# Tuning a minibinder against a bacterial DUF2442 protein

The target is a bacterial DUF2442 domain-containing protein: MESVIQVLPKDNYKLELWFDTGEHRLFDMSPYLNKGVFIKLKDRALFDQAYVGLGTVCWPGELDVAPETLYDRSTALG

The starting design is a 70-residue minibinder: SRERRVSYYVELVAEELRKRGVEVSDEVREVIREAAKRVLAKEPNAEDWIVQRIFRKVVKIALSVLGLPQ

The site centers on a target loop running from Glu62 to Ala66 and the helix after it, which carries Glu68, Thr69 and Arg73. Around this largely polar stretch, the target offers nonpolar surface at Met1, Leu54 and the aromatic pair Tyr32 and Phe38. The binder meets it with helix 1, helix 3 and the loop leading into helix 3.

Every structure and binding effect described here is computed, not measured in a laboratory. Each mutant is built on the best design so far, called the baseline, and compared with it.

## 1. E47G

Judged against the baseline, E47G makes essentially no change to predicted binding. Glu47, in the binder's loop, only grazes target Ala66 and Thr69, and glycine makes no lasting contact. Binder Gln52 also stops leaning on target Glu62, at no apparent cost. The starting design remains the baseline.

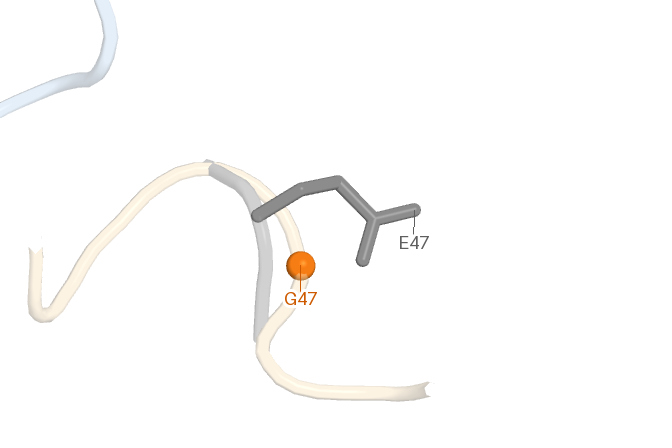
E47G, with the old side chain in gray and the new residue in orange; target residues, blue in close-ups, are too distant to appear here. Dashes in these pictures mark polar contacts in a single prediction; the description keeps to bonds found in a majority of the models.

## 2. Y8W and Q52R

With Y8W and Q52R, predicted affinity decreases. In the baseline, Tyr8 on helix 1 rests against target Met1 and Pro67 and hydrogen-bonds to the backbone of Leu54. Gln52 on helix 3 hydrogen-bonds to target Asp64 and the backbone of Leu63. The mutant cannot be placed reliably on the target. Either bulkier residue could be responsible, and neither is kept.

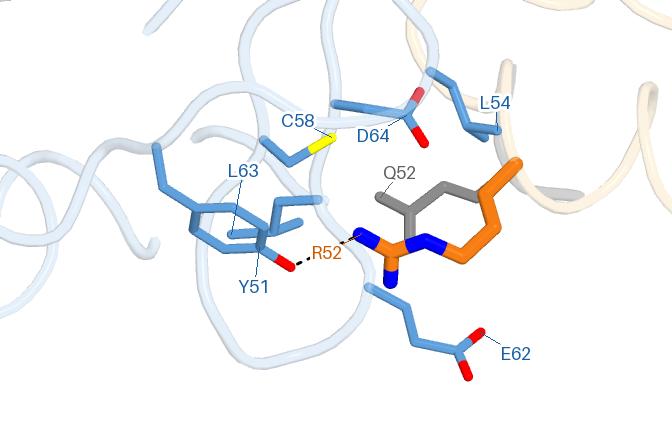
Q52R among target Tyr51, Leu54, Cys58, Glu62, Leu63 and Asp64.

## 3. L12D and D48E

The modelled affinity with L12D and D48E trails that of the baseline. Binder Leu12 normally touches target Leu54, while Asp48 in the binder's loop bonds with target Ala66, Thr69 and Arg73. The mutant's binding position is uncertain. A charge beside a leucine and an overlong acid in the loop are both plausible causes, and the pair is dropped.

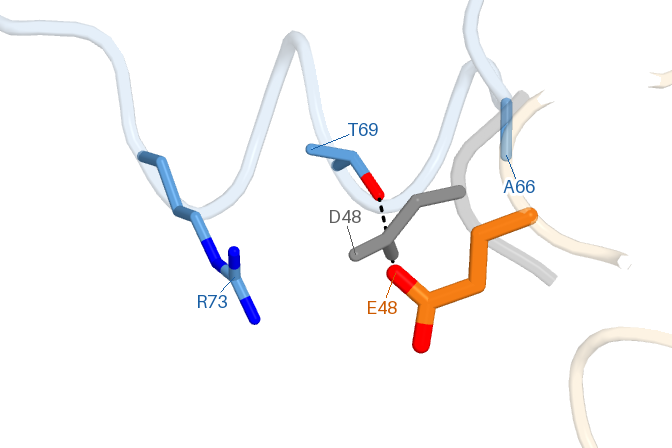
D48E beside target Ala66, Thr69 and Arg73.

## 4. A46G and W49F

A46G and W49F are predicted to make a better binder. Loop position 46 has no stable contact before or after. Trp49 touches target Phe38, whereas Phe49 lies against both Tyr32 and Phe38, and binder Arg5 gains a salt bridge to target Glu68. The smaller ring may fit the aromatic patch better, or glycine may relax the loop. Both mutations enter the baseline.

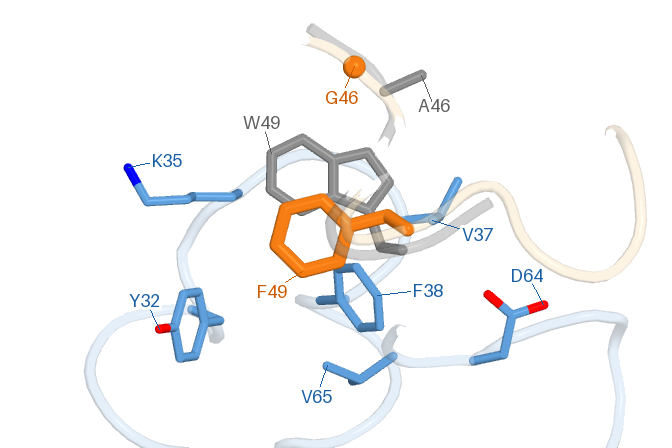
W49F and A46G with target Tyr32, Lys35, Val37, Phe38, Asp64 and Val65.

## 5. S7E

The S7E mutant is expected to bind about as well as the baseline. Neither serine nor glutamate at this helix 1 position engages the target, which probably explains why the added charge matters so little. Ser7 stays.

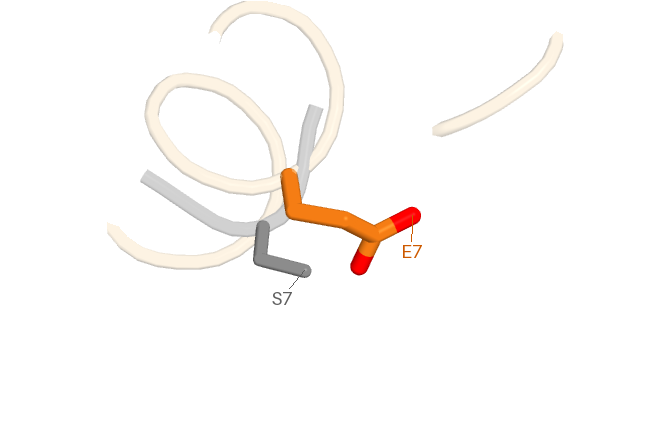
S7E, with no target residue near enough to show.

## 6. V51A and Q52R

Against the baseline, V51A and Q52R greatly diminish predicted binding. Binder Val51 nestles against target Leu54, Asp64 and Ala66, and Gln52 hydrogen-bonds to Asp64 through both backbone and side chain. No dependable arrangement emerges for the mutant. Alanine offers less packing surface, and arginine may be too long here despite the nearby acids. Both are discarded.

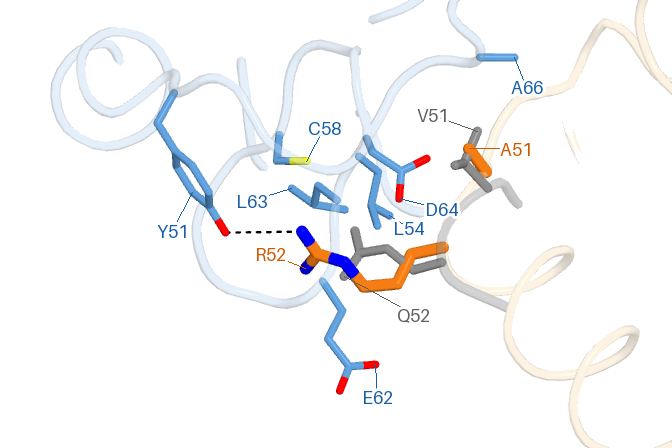
V51A and Q52R, with target residues including Leu54, Glu62, Asp64 and Ala66.

## 7. R5L and Q52R

As a result of R5L and Q52R, computed affinity falls sharply. Leucine cannot reproduce the salt bridge from binder Arg5 to target Glu68, and the glutamine amide that binds target Asp64 is gone again. With the mutant's placement unresolved, the two effects cannot be separated. The baseline stands.

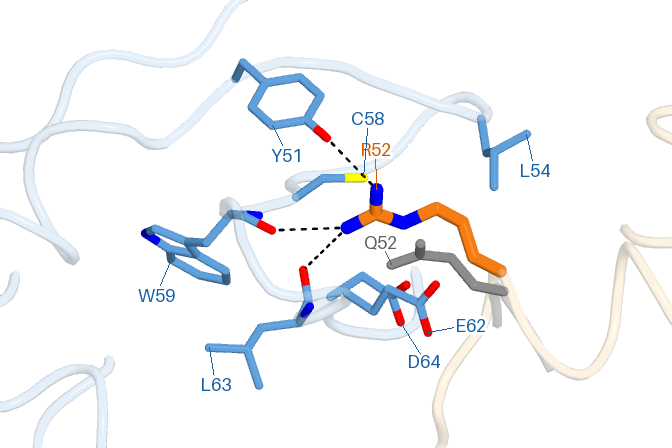
Q52R near target residues including Leu54, Trp59, Glu62 and Asp64.

## 8. S1D and R56I

Predicted affinity with S1D and R56I falls short of the baseline's. The backbone of binder Ser1 hydrogen-bonds to target Glu68, and Arg56 on helix 3 pairs with target Glu62. Neither replacement holds a contact. Both make the binder more negative, which likely suits this acidic surface poorly, and neither is carried forward.

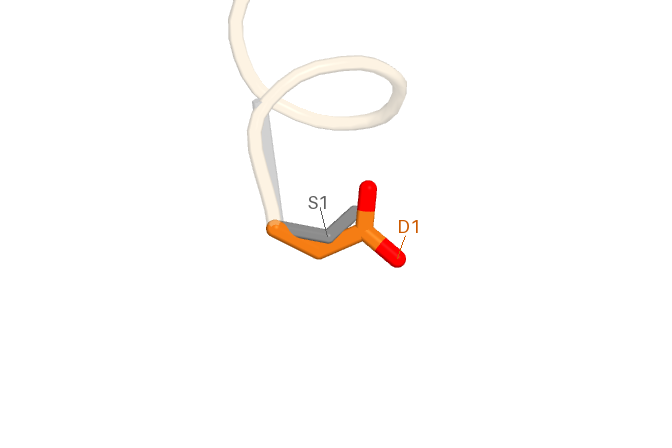
S1D, with the old binder overlaid on the new pose and no target residue within range.

## 9. R5K and Q52S

R5K and Q52S are predicted to leave a much poorer binder. Lysine keeps the charge that Arg5 presents to target Glu68, though with a different shape and reach. Serine is probably too short to replace Gln52 against target Leu54, Glu62 and Asp64. The modelled complex is too uncertain to confirm either idea, and the pair is set aside.

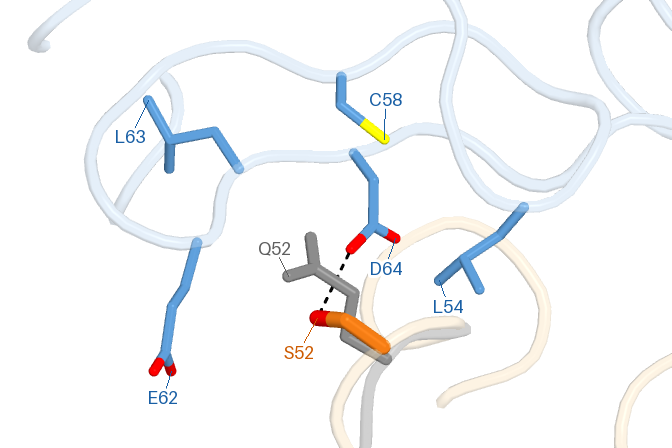
Q52S facing target Leu54, Cys58, Glu62, Leu63 and Asp64.

## 10. L12F and F55A

The L12F and F55A mutant is expected to bind far less avidly than the baseline. Leu12 on helix 1 and Phe55 on helix 3 both press on target Leu54, and the mutant finds no convincing binding position. Enlarging one side of this hydrophobic cradle apparently does not make up for hollowing out the other. The baseline is unchanged.

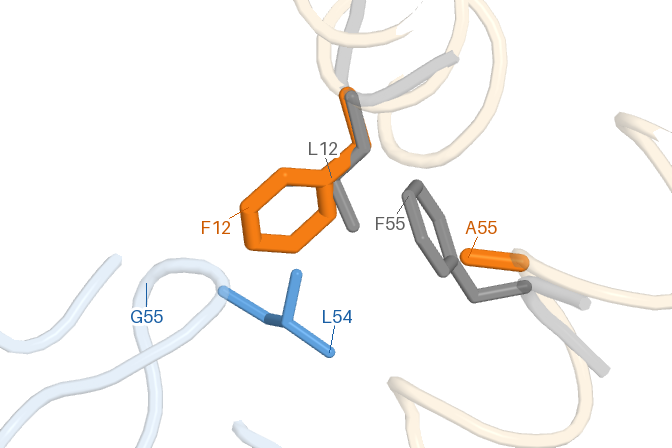
L12F and F55A overlaid on the earlier design's pose, beside target Leu54 and Gly55.

## 11. L12F and Q52M

Compared with the baseline, L12F and Q52M weaken predicted binding. Phe12 keeps contact with target Leu54 and also reaches Gly55. Met52 retains the backbone hydrogen bond to target Asp64, but loses the side-chain bond and the packing against Glu62 and Asp64. The missing amide is a likely cost, although Phe12 may contribute. Neither is kept.

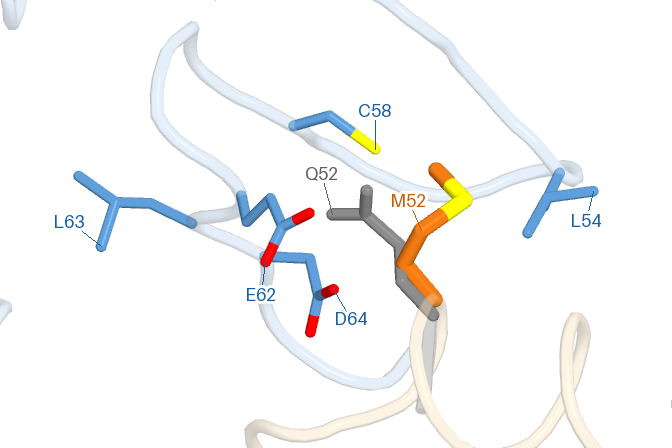
Q52M with target Leu54, Cys58, Glu62, Leu63 and Asp64.

## 12. F49I

With F49I, modelled affinity decreases. Phe49 sits against target Tyr32 and Phe38, while isoleucine leaves both and merely brushes Ala66. Binder Arg5 also loses target Glu68, and binder Phe55 loses target Leu54. This single change suggests that the patch prefers a flat aromatic ring to a branched hydrophobe, so Phe49 stays.

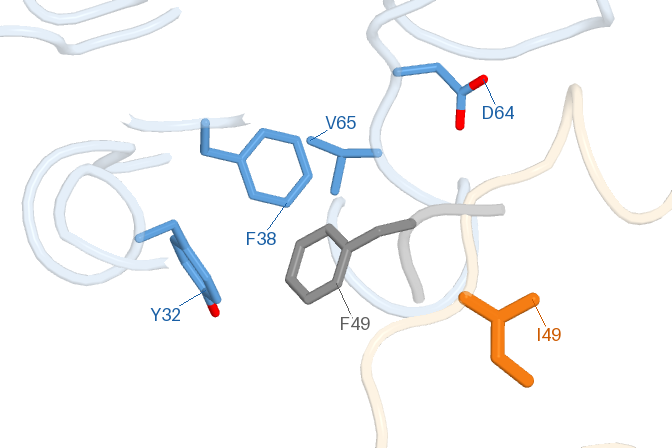
F49I near target Tyr32, Phe38, Asp64 and Val65.

## 13. R4F

The affinity computed for R4F trails that of the baseline. Arg4 on helix 1 forms a salt bridge with target Glu2, and phenylalanine finds no lasting partner. Binder Gln52 picks up a contact with target Cys58, but that seems not to repay the lost charge pair. Arg4 is retained.

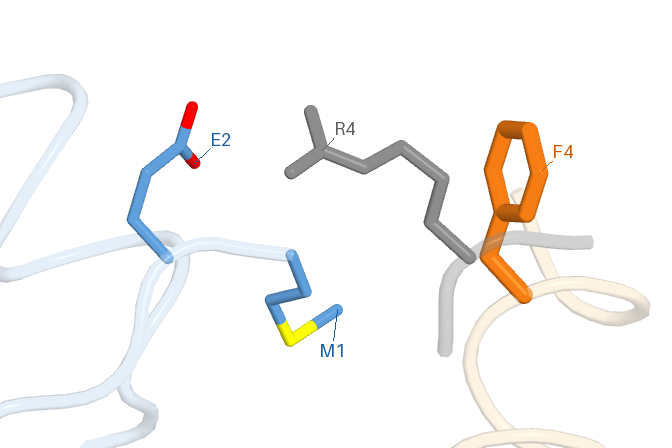
R4F beside target Met1 and Glu2.

## 14. D48F and Q52N

D48F and Q52N are predicted to make a poorer binder. Phe48 trades the hydrogen bonds with target Ala66 and Thr69 for contact with Tyr32, Lys35 and Phe38. The shorter Asn52 still hydrogen-bonds to target Asp64, but no longer packs against it or Glu62. The new aromatic contacts apparently do not offset these losses, and both mutations are dropped.

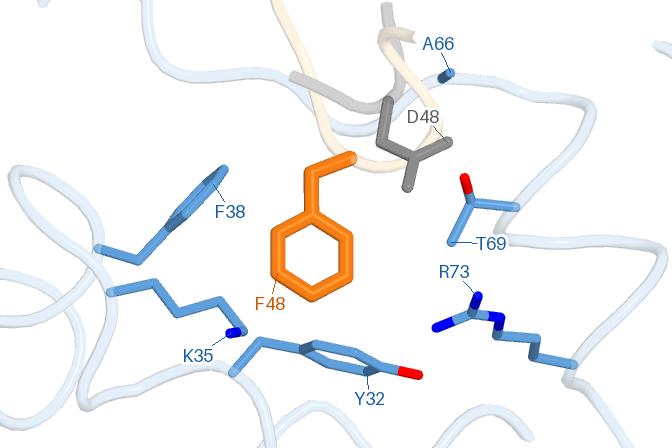
D48F among target Tyr32, Lys35, Phe38, Ala66, Thr69 and Arg73.

## 15. Y8I

The Y8I mutant is expected to bind far more weakly than the baseline. Tyr8 combines packing against target Met1 and Pro67 with a hydrogen bond to the Leu54 backbone. Isoleucine has neither the ring nor the hydroxyl, which may explain why the mutant has no well-defined place on the target. Tyr8 stays.

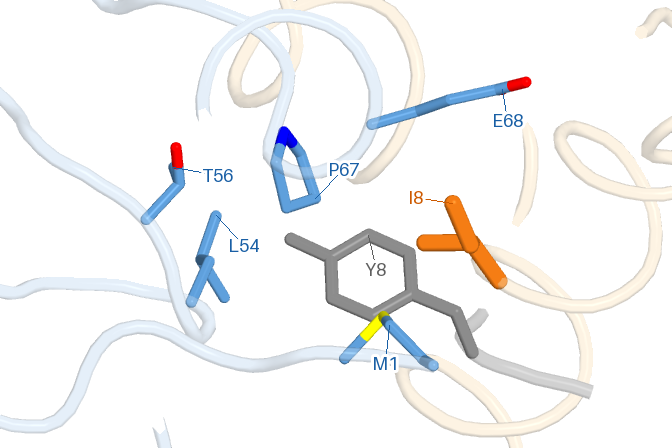
Y8I with target Met1, Leu54, Thr56, Pro67 and Glu68.

## 16. V6I and I50G

Judged against the baseline, V6I and I50G greatly improve predicted binding. Position 6 on helix 1 makes no regular contact with the target in either form. In the loop, Ile50 only skims target Asp64, whereas Gly50 forms a backbone hydrogen bond to it. Glycine may let the loop settle around the carboxylate, though Ile6 could help indirectly. Both join the baseline.

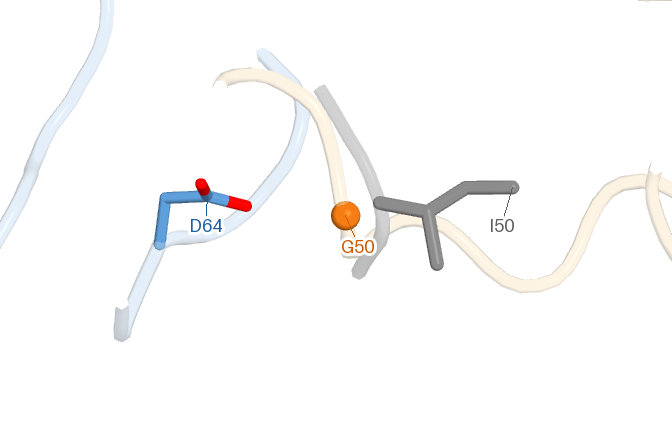
I50G next to target Asp64.

## 17. E47G

As a result of E47G, predicted affinity now increases. Glu47 has no stable contact and Gly47 only grazes target Ala66, so the gain probably arises elsewhere. Binder Phe49 gains contact with target Tyr32 and Val65, and binder Arg5 bonds to target Thr69, although binder Gln52 leaves target Leu54.

The same mutation is neutral in the starting design, so its benefit seems to depend on the changes made since, perhaps those in the loop. It enters the baseline.

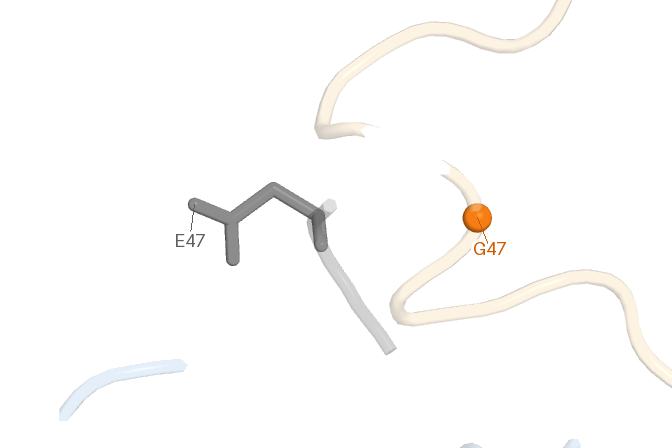
E47G, with the old binder superimposed on the new pose and no target residue close enough to draw.

## 18. D48G

Predicted affinity with D48G lags far behind the baseline's. Gly48 preserves the backbone hydrogen bond with target Ala66, but loses the hydrogen bond to Thr69 and the salt bridge to Arg73. Binder Arg5 also lets go of target Thr69, and a new contact between binder Val51 and target Leu54 does not compensate. Here glycine appears to remove a working side chain, so Asp48 stays.

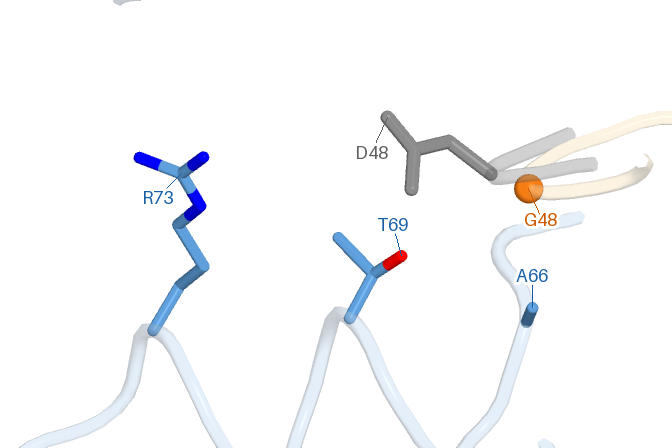
D48G beside target Ala66, Thr69 and Arg73.

## What this target wants

The best design is mutant 17, which carries V6I, A46G, E47G, W49F and I50G and is predicted to bind far better than the start.

Its sequence is: SRERRISYYVELVAEELRKRGVEVSDEVREVIREAAKRVLAKEPNGGDFGVQRIFRKVVKIALSVLGLPQ

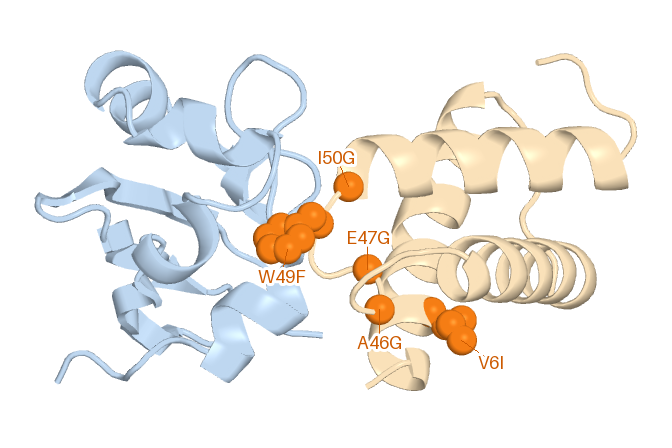
The final complex, with the target in pale blue, the binder in pale orange and side chains that differ from the start as orange spheres.

The predictions favor a binder that offers target Asp64 backbone hydrogen bonds from positions 50 to 52, along with the amide of Gln52. Every mutant lacking that glutamine fares worse, although each also carries a second change. In the binder's loop, Asp48 suits target Thr69 and Arg73, and Phe49 suits target Tyr32 and Phe38. Glycine is favored in combination at 46, 47 and 50, where the original side chains contribute little contact.

On the helices, the predictions favor Tyr8 against target Met1 and Pro67, with hydrophobic Leu12 and Phe55 around target Leu54. Arginines at binder positions 4, 5 and 56 complement the target's acids, including Glu2, Glu68 and Glu62.

The changes to avoid, by these predictions, are removing those positive charges, disrupting the cradle around target Leu54, swapping the rings at binder positions 8 and 49 for branched side chains, and replacing Asp48 or Gln52.